The target is a TolC family protein from Flavobacteriaceae, possibly a single domain of it.

Target sequence: MLLKITAIKKLNLELAERIEHKNQVKFFEGISSSFDLRQAQTQLYSAQQEYLQAMLDIINKKAELDAILSTLNN

Starting nanobody, numbered sequentially: QVQLVESGGGLVQAGGSLRLSCAASGILVMIYQMAWYRQDPGKQRALVARILISGLTYYDDSVKGRFTISRDNAKNTVHLQMNSLKPEDTAVYYCNAGRVGAPNPYWGQGTQVTVSS

Co-folded model of the target and the binder:
Amino acid sequence: MLLKITAIKKLNLELAERIEHKNQVKFFEGISSSFDLRQAQTQLYSAQQEYLQAMLDIINKKAELDAILSTLNN
Amino acid sequence: QVQLVESGGGLVQAGGSLRLSCAASGILVMIYQMAWYRQDPGKQRALVARILISGLTYYDDSVKGRFTISRDNAKNTVHLQMNSLKPEDTAVYYCNAGRVGAPNPYWGQGTQVTVSS
Repeated sequence: MLLKITAIKKLNLELAERIEHKNQVKFFEGISSSFDLRQAQTQLYSAQQEYLQAMLDIINKKAELDAILSTLNN
Repeated sequence: QVQLVESGGGLVQAGGSLRLSCAASGILVMIYQMAWYRQDPGKQRALVARILISGLTYYDDSVKGRFTISRDNAKNTVHLQMNSLKPEDTAVYYCNAGRVGAPNPYWGQGTQVTVSS
């Protein structure tokens, strides 16, 4: 479950990164507005937070399991 | 305190290779957008390569196919493999760490790359 969620969030992050990159290029070339770039950056920020949270959830679950395994093996 | 320390620069003949390293402390490279920039005398720093949080990479057109950016999360380092070096690649190379929503990027002190003919 958590690994599938993390993989989905990573794909969404990659999409947001590609969109933000294209908007940076267009903005520097004068083809698009600063509004379009800021919109892409807002979506990128959200995708980053979701991905980082999914990674934290895995780390927290692993720490929980390690504590359980430690009490069983000791 | 965040610190980025570049290494691996030096003098190399045209056609040769160098591997630059950026050792990070105070941040985790896996959760930052990491980059290499270069600076020519009298010019502003220019992007050479980026590796984003997802692992997506971007390169300046002048280095595509010759340079590879990579990240080693276990060692908390970022690398720039520079192959088929040309005299035009001579510059000071800087490691950079940033993230959307963070106020200021972090910079290393730079490492000199000199490519002789």

All structures and binding outcomes here are predicted from modeled complexes rather than measured.

Q: Good or bad for predicted binding: mutating the binder's methionine 30 to tyrosine and serine 54 to lysine?

A: Very bad. In the parent (the best design so far), Met30 in CDR1 rests against target Met55, while Ser54 in CDR2 touches target Leu13 and Glu14 and hydrogen-bonds to Glu17 through backbone and side chain. The variant has no reliable pose. Lysine may be too long for serine's place, but either mutation could be responsible.

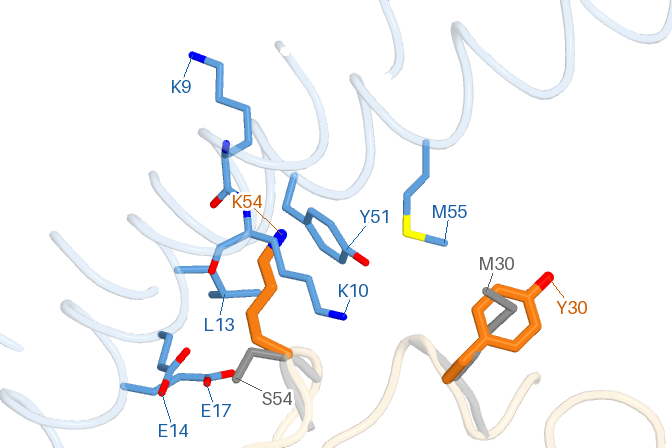
Serine 54 to lysine and methionine 30 to tyrosine, overlaid on the parent's pose near target Leu13, Glu17 and Met55, with old side chains gray, new ones orange and target residues blue. These views use one predicted model apiece and draw its polar contacts as dashes; some don't hold up in repeat predictions, and the text doesn't count them.

Q: With serine 54 to glycine and leucine 56 to isoleucine, is the binder predicted to bind more tightly than the parent?

A: No; it fares far worse, with no dependable pose. Glycine lacks the hydroxyl that bonds to target Glu17, and isoleucine reshapes the CDR2 side chain lying against target Arg18. Their effects cannot be separated.

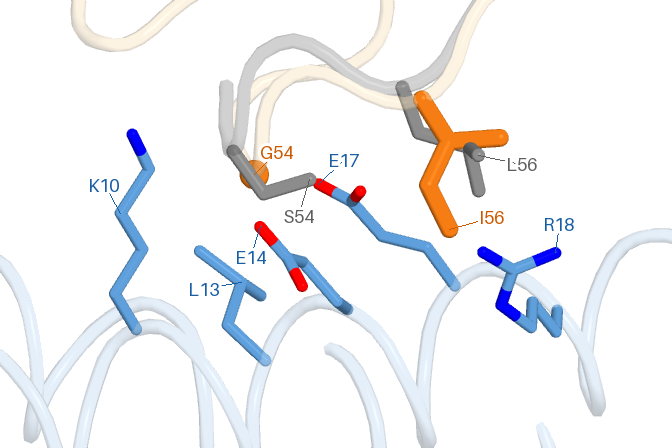
Serine 54 to glycine and leucine 56 to isoleucine, with target Glu14, Glu17 and Arg18.

Q: Claim: leucine 56 to lysine improves predicted binding. Agree or disagree?

A: Disagree; it is far worse, and no convincing complex emerges. Leucine can lie along the nonpolar stem of target Arg18, and a charged replacement probably suits that contact poorly.

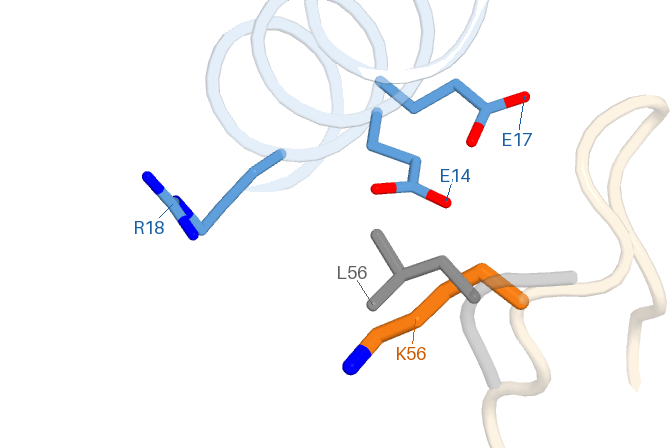
Leucine 56 to lysine, with target Glu14, Glu17 and Arg18.

Q: Is predicted binding worse or better with leucine 56 to glutamate?

A: Far worse, again without a reliable pose. Glutamate could in principle pair with target Arg18, but both charges fail here, suggesting that leucine's nonpolar packing is what matters.

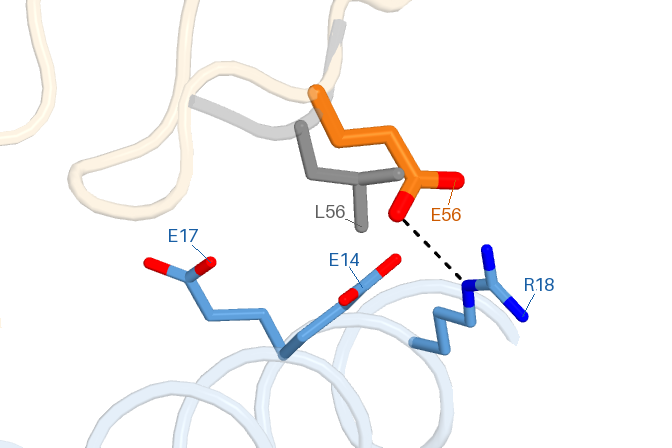
Leucine 56 to glutamate, with target Glu14, Glu17 and Arg18.

Q: Good or bad for predicted binding: tyrosine 58 to phenylalanine with alanine 102 to proline?

A: Good, and this becomes the parent. Tyr58 in CDR2 leans on target His21; Phe58, lacking the hydroxyl, also reaches Arg18. Binder Arg50 gains a salt bridge to target Glu20 and a hydrogen bond to His21, while binder Met30 leaves target Met55. Position 102 in CDR3 makes no lasting contact either way, but proline could stiffen the loop, so the credit stays unassigned.

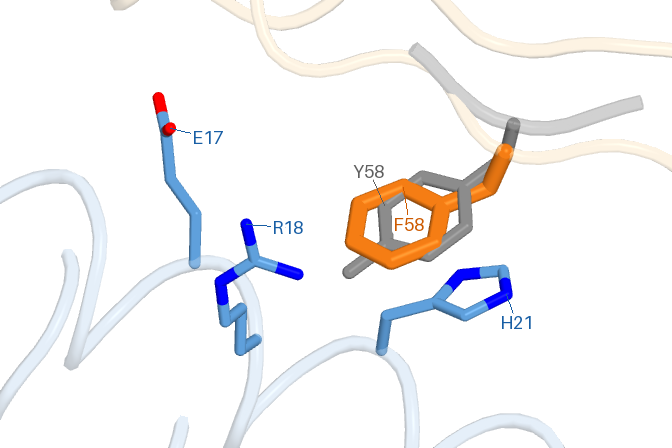
Tyrosine 58 to phenylalanine, with target Glu17, Arg18 and His21.

Q: Is a variant with isoleucine 31 to asparagine and isoleucine 53 to glutamate predicted to bind more tightly than the parent?

A: No; it does far worse and has no trustworthy pose. Ile31 in CDR1 covers target Leu52, and Ile53 in CDR2 nestles among target Leu13, Gln48 and Tyr51, its backbone bonded to Glu17. Polar replacements probably suit this largely hydrophobic patch badly.

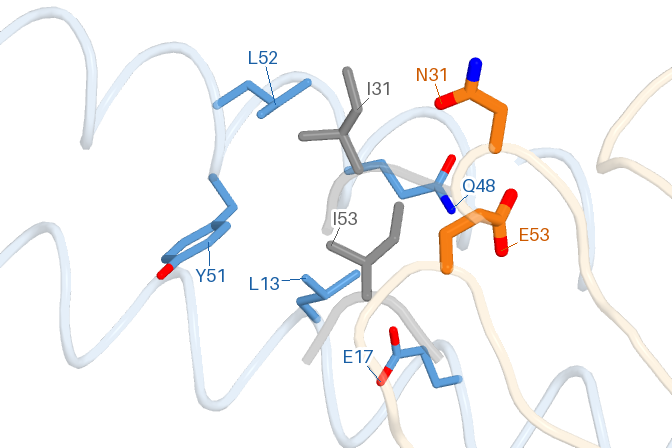
Isoleucine 31 to asparagine and isoleucine 53 to glutamate, with target Leu13, Gln48, Tyr51 and Leu52.

Q: Claim: arginine 50 to serine with isoleucine 53 to tyrosine improves predicted binding. Agree or disagree?

A: Disagree; it is much worse. The short CDR2 Ser50 loses arginine's links to target Glu20 and His21. Tyr53 retains target Leu13, Gln48 and the backbone bond to Glu17 but loses Tyr51, and binder Ile31 parts from target Leu52. Both mutations may contribute.

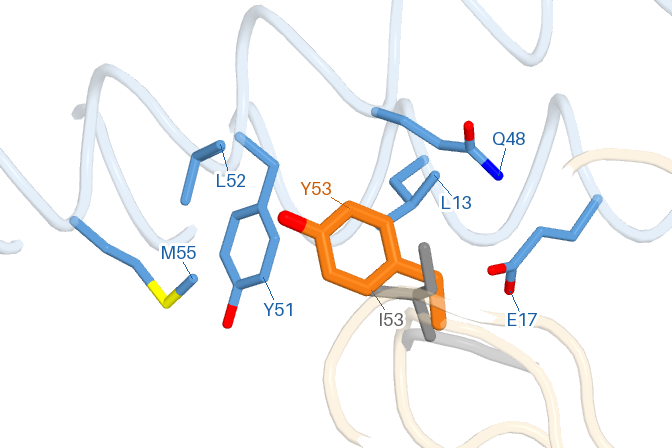
Isoleucine 53 to tyrosine, with target Leu13, Glu17, Gln48 and Tyr51.

Q: Is predicted binding worse or better with the binder's leucine 52 to methionine?

A: Better, and the mutation is kept. Both residues sit in CDR2 against target Glu17, but binder Gln33 in CDR1 now hydrogen-bonds to target Gln48. Flexible methionine may let the loops settle more favorably.

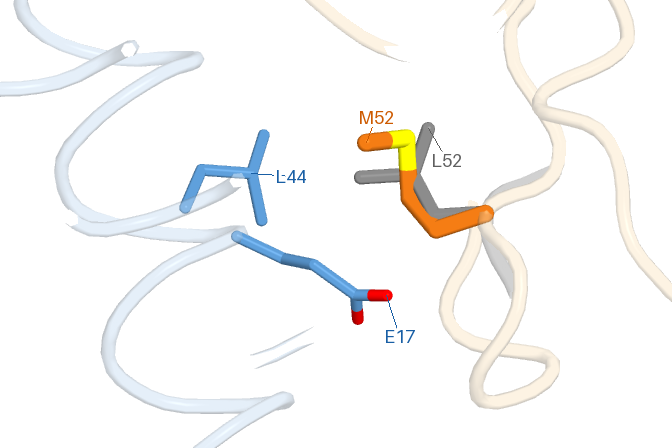
Binder leucine 52 to methionine, with target Glu17 and Leu44.

Q: Good or bad for predicted binding: glycine 101 to asparagine?

A: Neither, so the parent stays. Gly101 in CDR3 has no persistent contact, whereas Asn101 touches target Tyr45. That addition apparently counts for little.

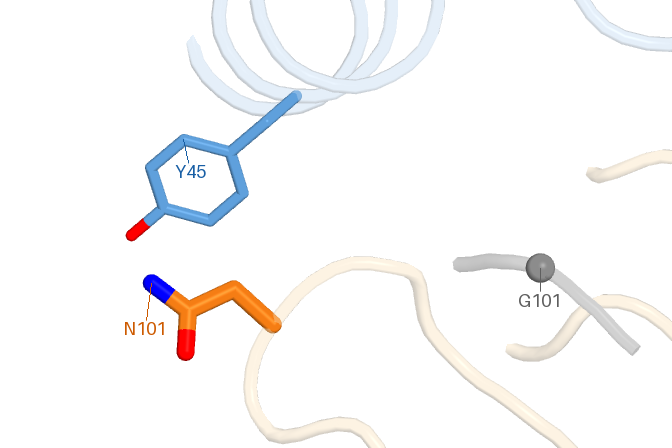
Glycine 101 to asparagine near target Tyr45, with the parent overlaid on the new pose.

Q: With isoleucine 53 to phenylalanine and leucine 56 to tyrosine, is binding predicted to be tighter than the parent's?

A: No; it is far weaker. Phe53 keeps isoleucine's partners, now including target Leu52, and Tyr56 still meets target Arg18. However, binder Ile31 loses target Leu52, and binder Gln33 loses its bond to target Gln48. The bulkier rings may push CDR1 away.

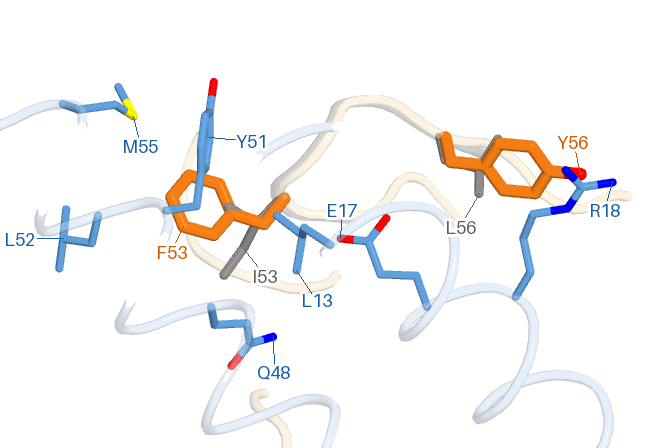
Isoleucine 53 to phenylalanine and leucine 56 to tyrosine, with target Leu13, Arg18, Gln48 and Leu52.

Q: Claim: serine 54 to tryptophan improves predicted binding. Agree or disagree?

A: Disagree; it is far worse, leaving no credible pose. In this parent, Ser54 fits against target Lys10 and Leu13 while bonding to Glu17. Tryptophan, lysine and glycine all lack its hydroxyl, which suggests a need for a small hydrogen-bond donor, though only tryptophan is tested alone.

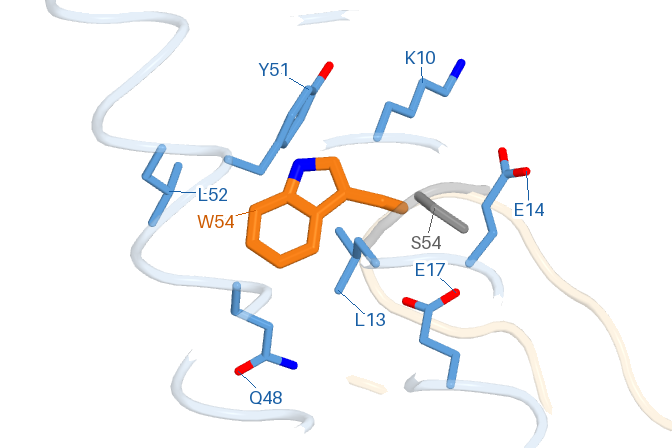
Serine 54 to tryptophan, with target Lys10, Leu13, Glu14 and Glu17.

Q: Is predicted binding worse or better with isoleucine 53 to tyrosine and glycine 101 to aspartate?

A: Worse. Tyr53 holds target Leu13, Tyr51 and Glu17 but gives up Gln48 and Leu52, while Asp101 adds a contact with target Tyr45. Binder Ile31 and Gln33 again lose their partners. Every variant with a ring at 53 dislodges Ile31, hinting at crowding, although each carries a second mutation.

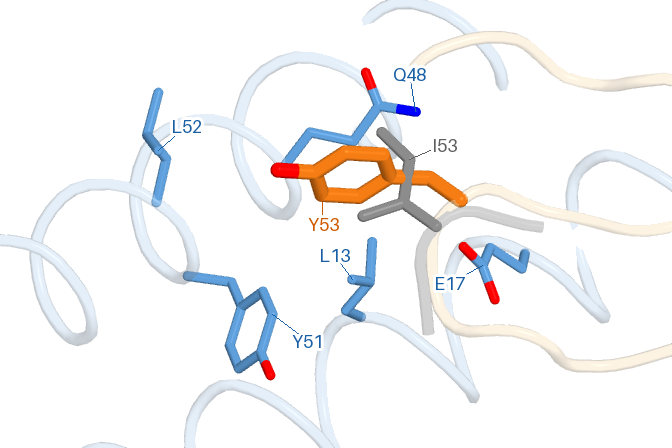
Isoleucine 53 to tyrosine, with target Leu13, Gln48, Tyr51 and Leu52.

Q: Good or bad for predicted binding: phenylalanine 58 to tryptophan?

A: Very bad. In this parent, Phe58 spans target Glu17, Arg18 and His21. Trp58 gains a hydrogen bond to His21 but touches only that residue, and binder Gln33 loses its bond to target Gln48. The larger ring seems to fit this helix surface poorly.

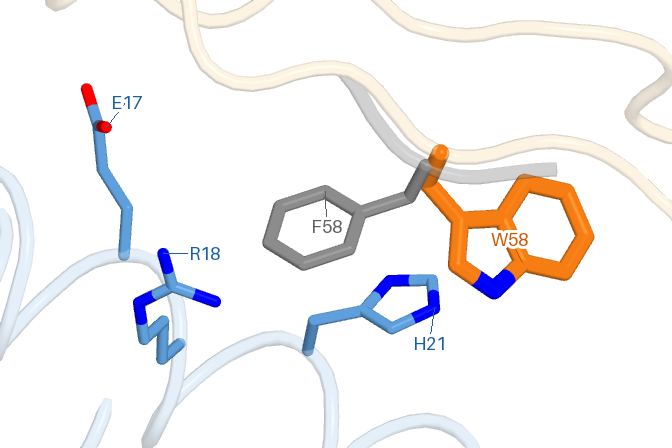
Phenylalanine 58 to tryptophan, with target Glu17, Arg18 and His21.

Q: Is a variant with valine 100 to glycine and glycine 101 to asparagine predicted to bind more tightly than the parent?

A: Yes, and it becomes the parent. Val100 in CDR3 lies against target Gln41 and Tyr45; Gly100 instead makes a backbone hydrogen bond to Gln48. Asn101 now touches target Gln41 and hydrogen-bonds to Thr42, while binder Arg99 takes up Tyr45. Since Asn101 alone is neutral in an earlier step, glycine probably lets the loop rearrange to make these contacts.

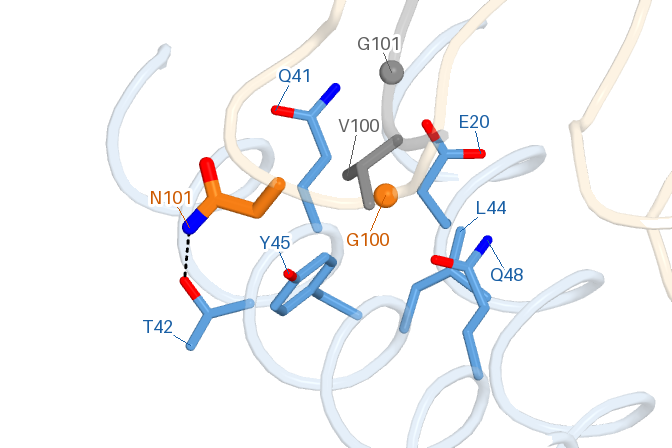
Valine 100 to glycine and glycine 101 to asparagine, with target Gln41, Thr42, Tyr45 and Gln48.

Q: Claim: isoleucine 31 to leucine improves predicted binding. Agree or disagree?

A: Disagree; it is about equal and is not kept. Leu31 only grazes target Leu52, which Ile31 packs against, while binder Pro103 picks up target Gln41. The two shifts may offset each other.

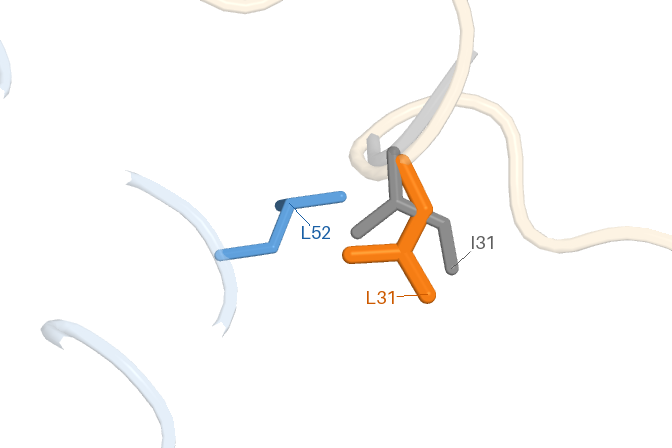
Isoleucine 31 to leucine, with target Leu52.

Q: Is predicted binding worse or better with glycine 100 to leucine and asparagine 101 to tryptophan?

A: Worse. Leu100 contacts target Tyr45 and Gln48 but lacks glycine's backbone bond. Trp101 also settles on Tyr45, giving up asparagine's hold on target Gln41 and Thr42, and binder Arg99 loses Tyr45. Bulk seems a poor trade for those hydrogen bonds.

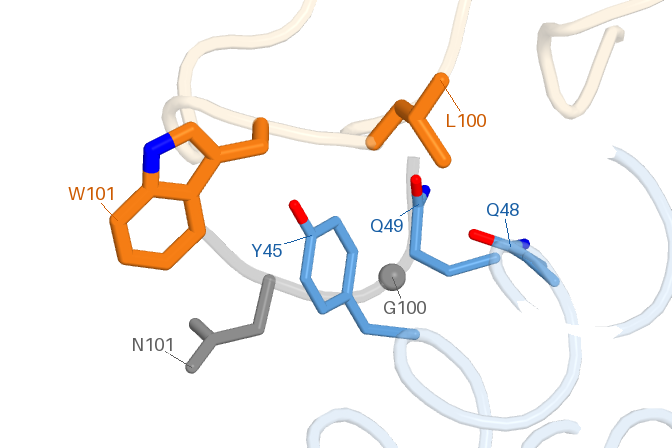
Glycine 100 to leucine and asparagine 101 to tryptophan near target Tyr45 and Gln48, with the parent overlaid on the new pose.

Q: Good or bad for predicted binding: glycine 98 to alanine with arginine 99 to threonine?

A: Neither, and the parent stands. In CDR3, position 98 makes no lasting contact with either residue, and Thr99 meets target Tyr45 as Arg99 does. That contact apparently needs no positive charge.

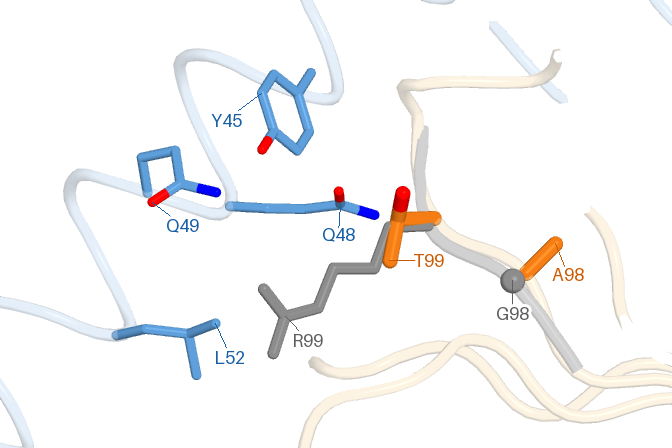
Glycine 98 to alanine and arginine 99 to threonine, with target Tyr45, Gln48 and Leu52.

The best design carries Met52, Phe58, Gly100, Asn101 and Pro102. It has a confidently modeled interface and is predicted to bind far better than the starting nanobody.

Final sequence: QVQLVESGGGLVQAGGSLRLSCAASGILVMIYQMAWYRQDPGKQRALVARIMISGLTFYDDSVKGRFTISRDNAKNTVHLQMNSLKPEDTAVYYCNAGRGNPPNPYWGQGTQVTVSS

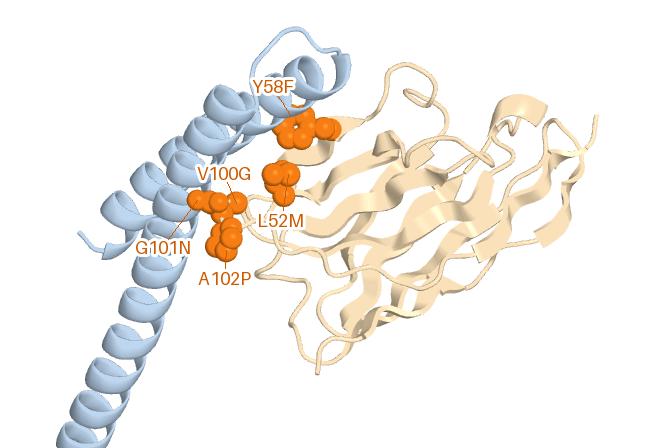
The final complex, with the target pale blue, the binder pale orange and side chains that differ from the start as orange spheres.

The predictions favor a closely fitted CDR2 on the target's helices. Binder Ser54 supplies a small hydroxyl for target Glu17, which also bonds to the backbone at 53 and 54 and packs against flexible Met52. Ile53 suits target Leu13, Gln48 and Tyr51, while Leu56 and Phe58 give nonpolar cover to target Arg18 and, for Phe58, His21. Long, positive Arg50 reaches target Glu20, His21 and Gln24.

In CDR1, the models favor an aliphatic residue at 31 beside target Leu52, and Gln33 bonded to target Gln48. In CDR3 they favor glycine at 100 with asparagine at 101, bonding to target Gln48 and Thr42, while 98 and 99 allow some variation. They disfavor charge at 56, tryptophan at 54 or 58 and, judging from paired mutations, rings or charge at 53 and bulky residues at 100 and 101.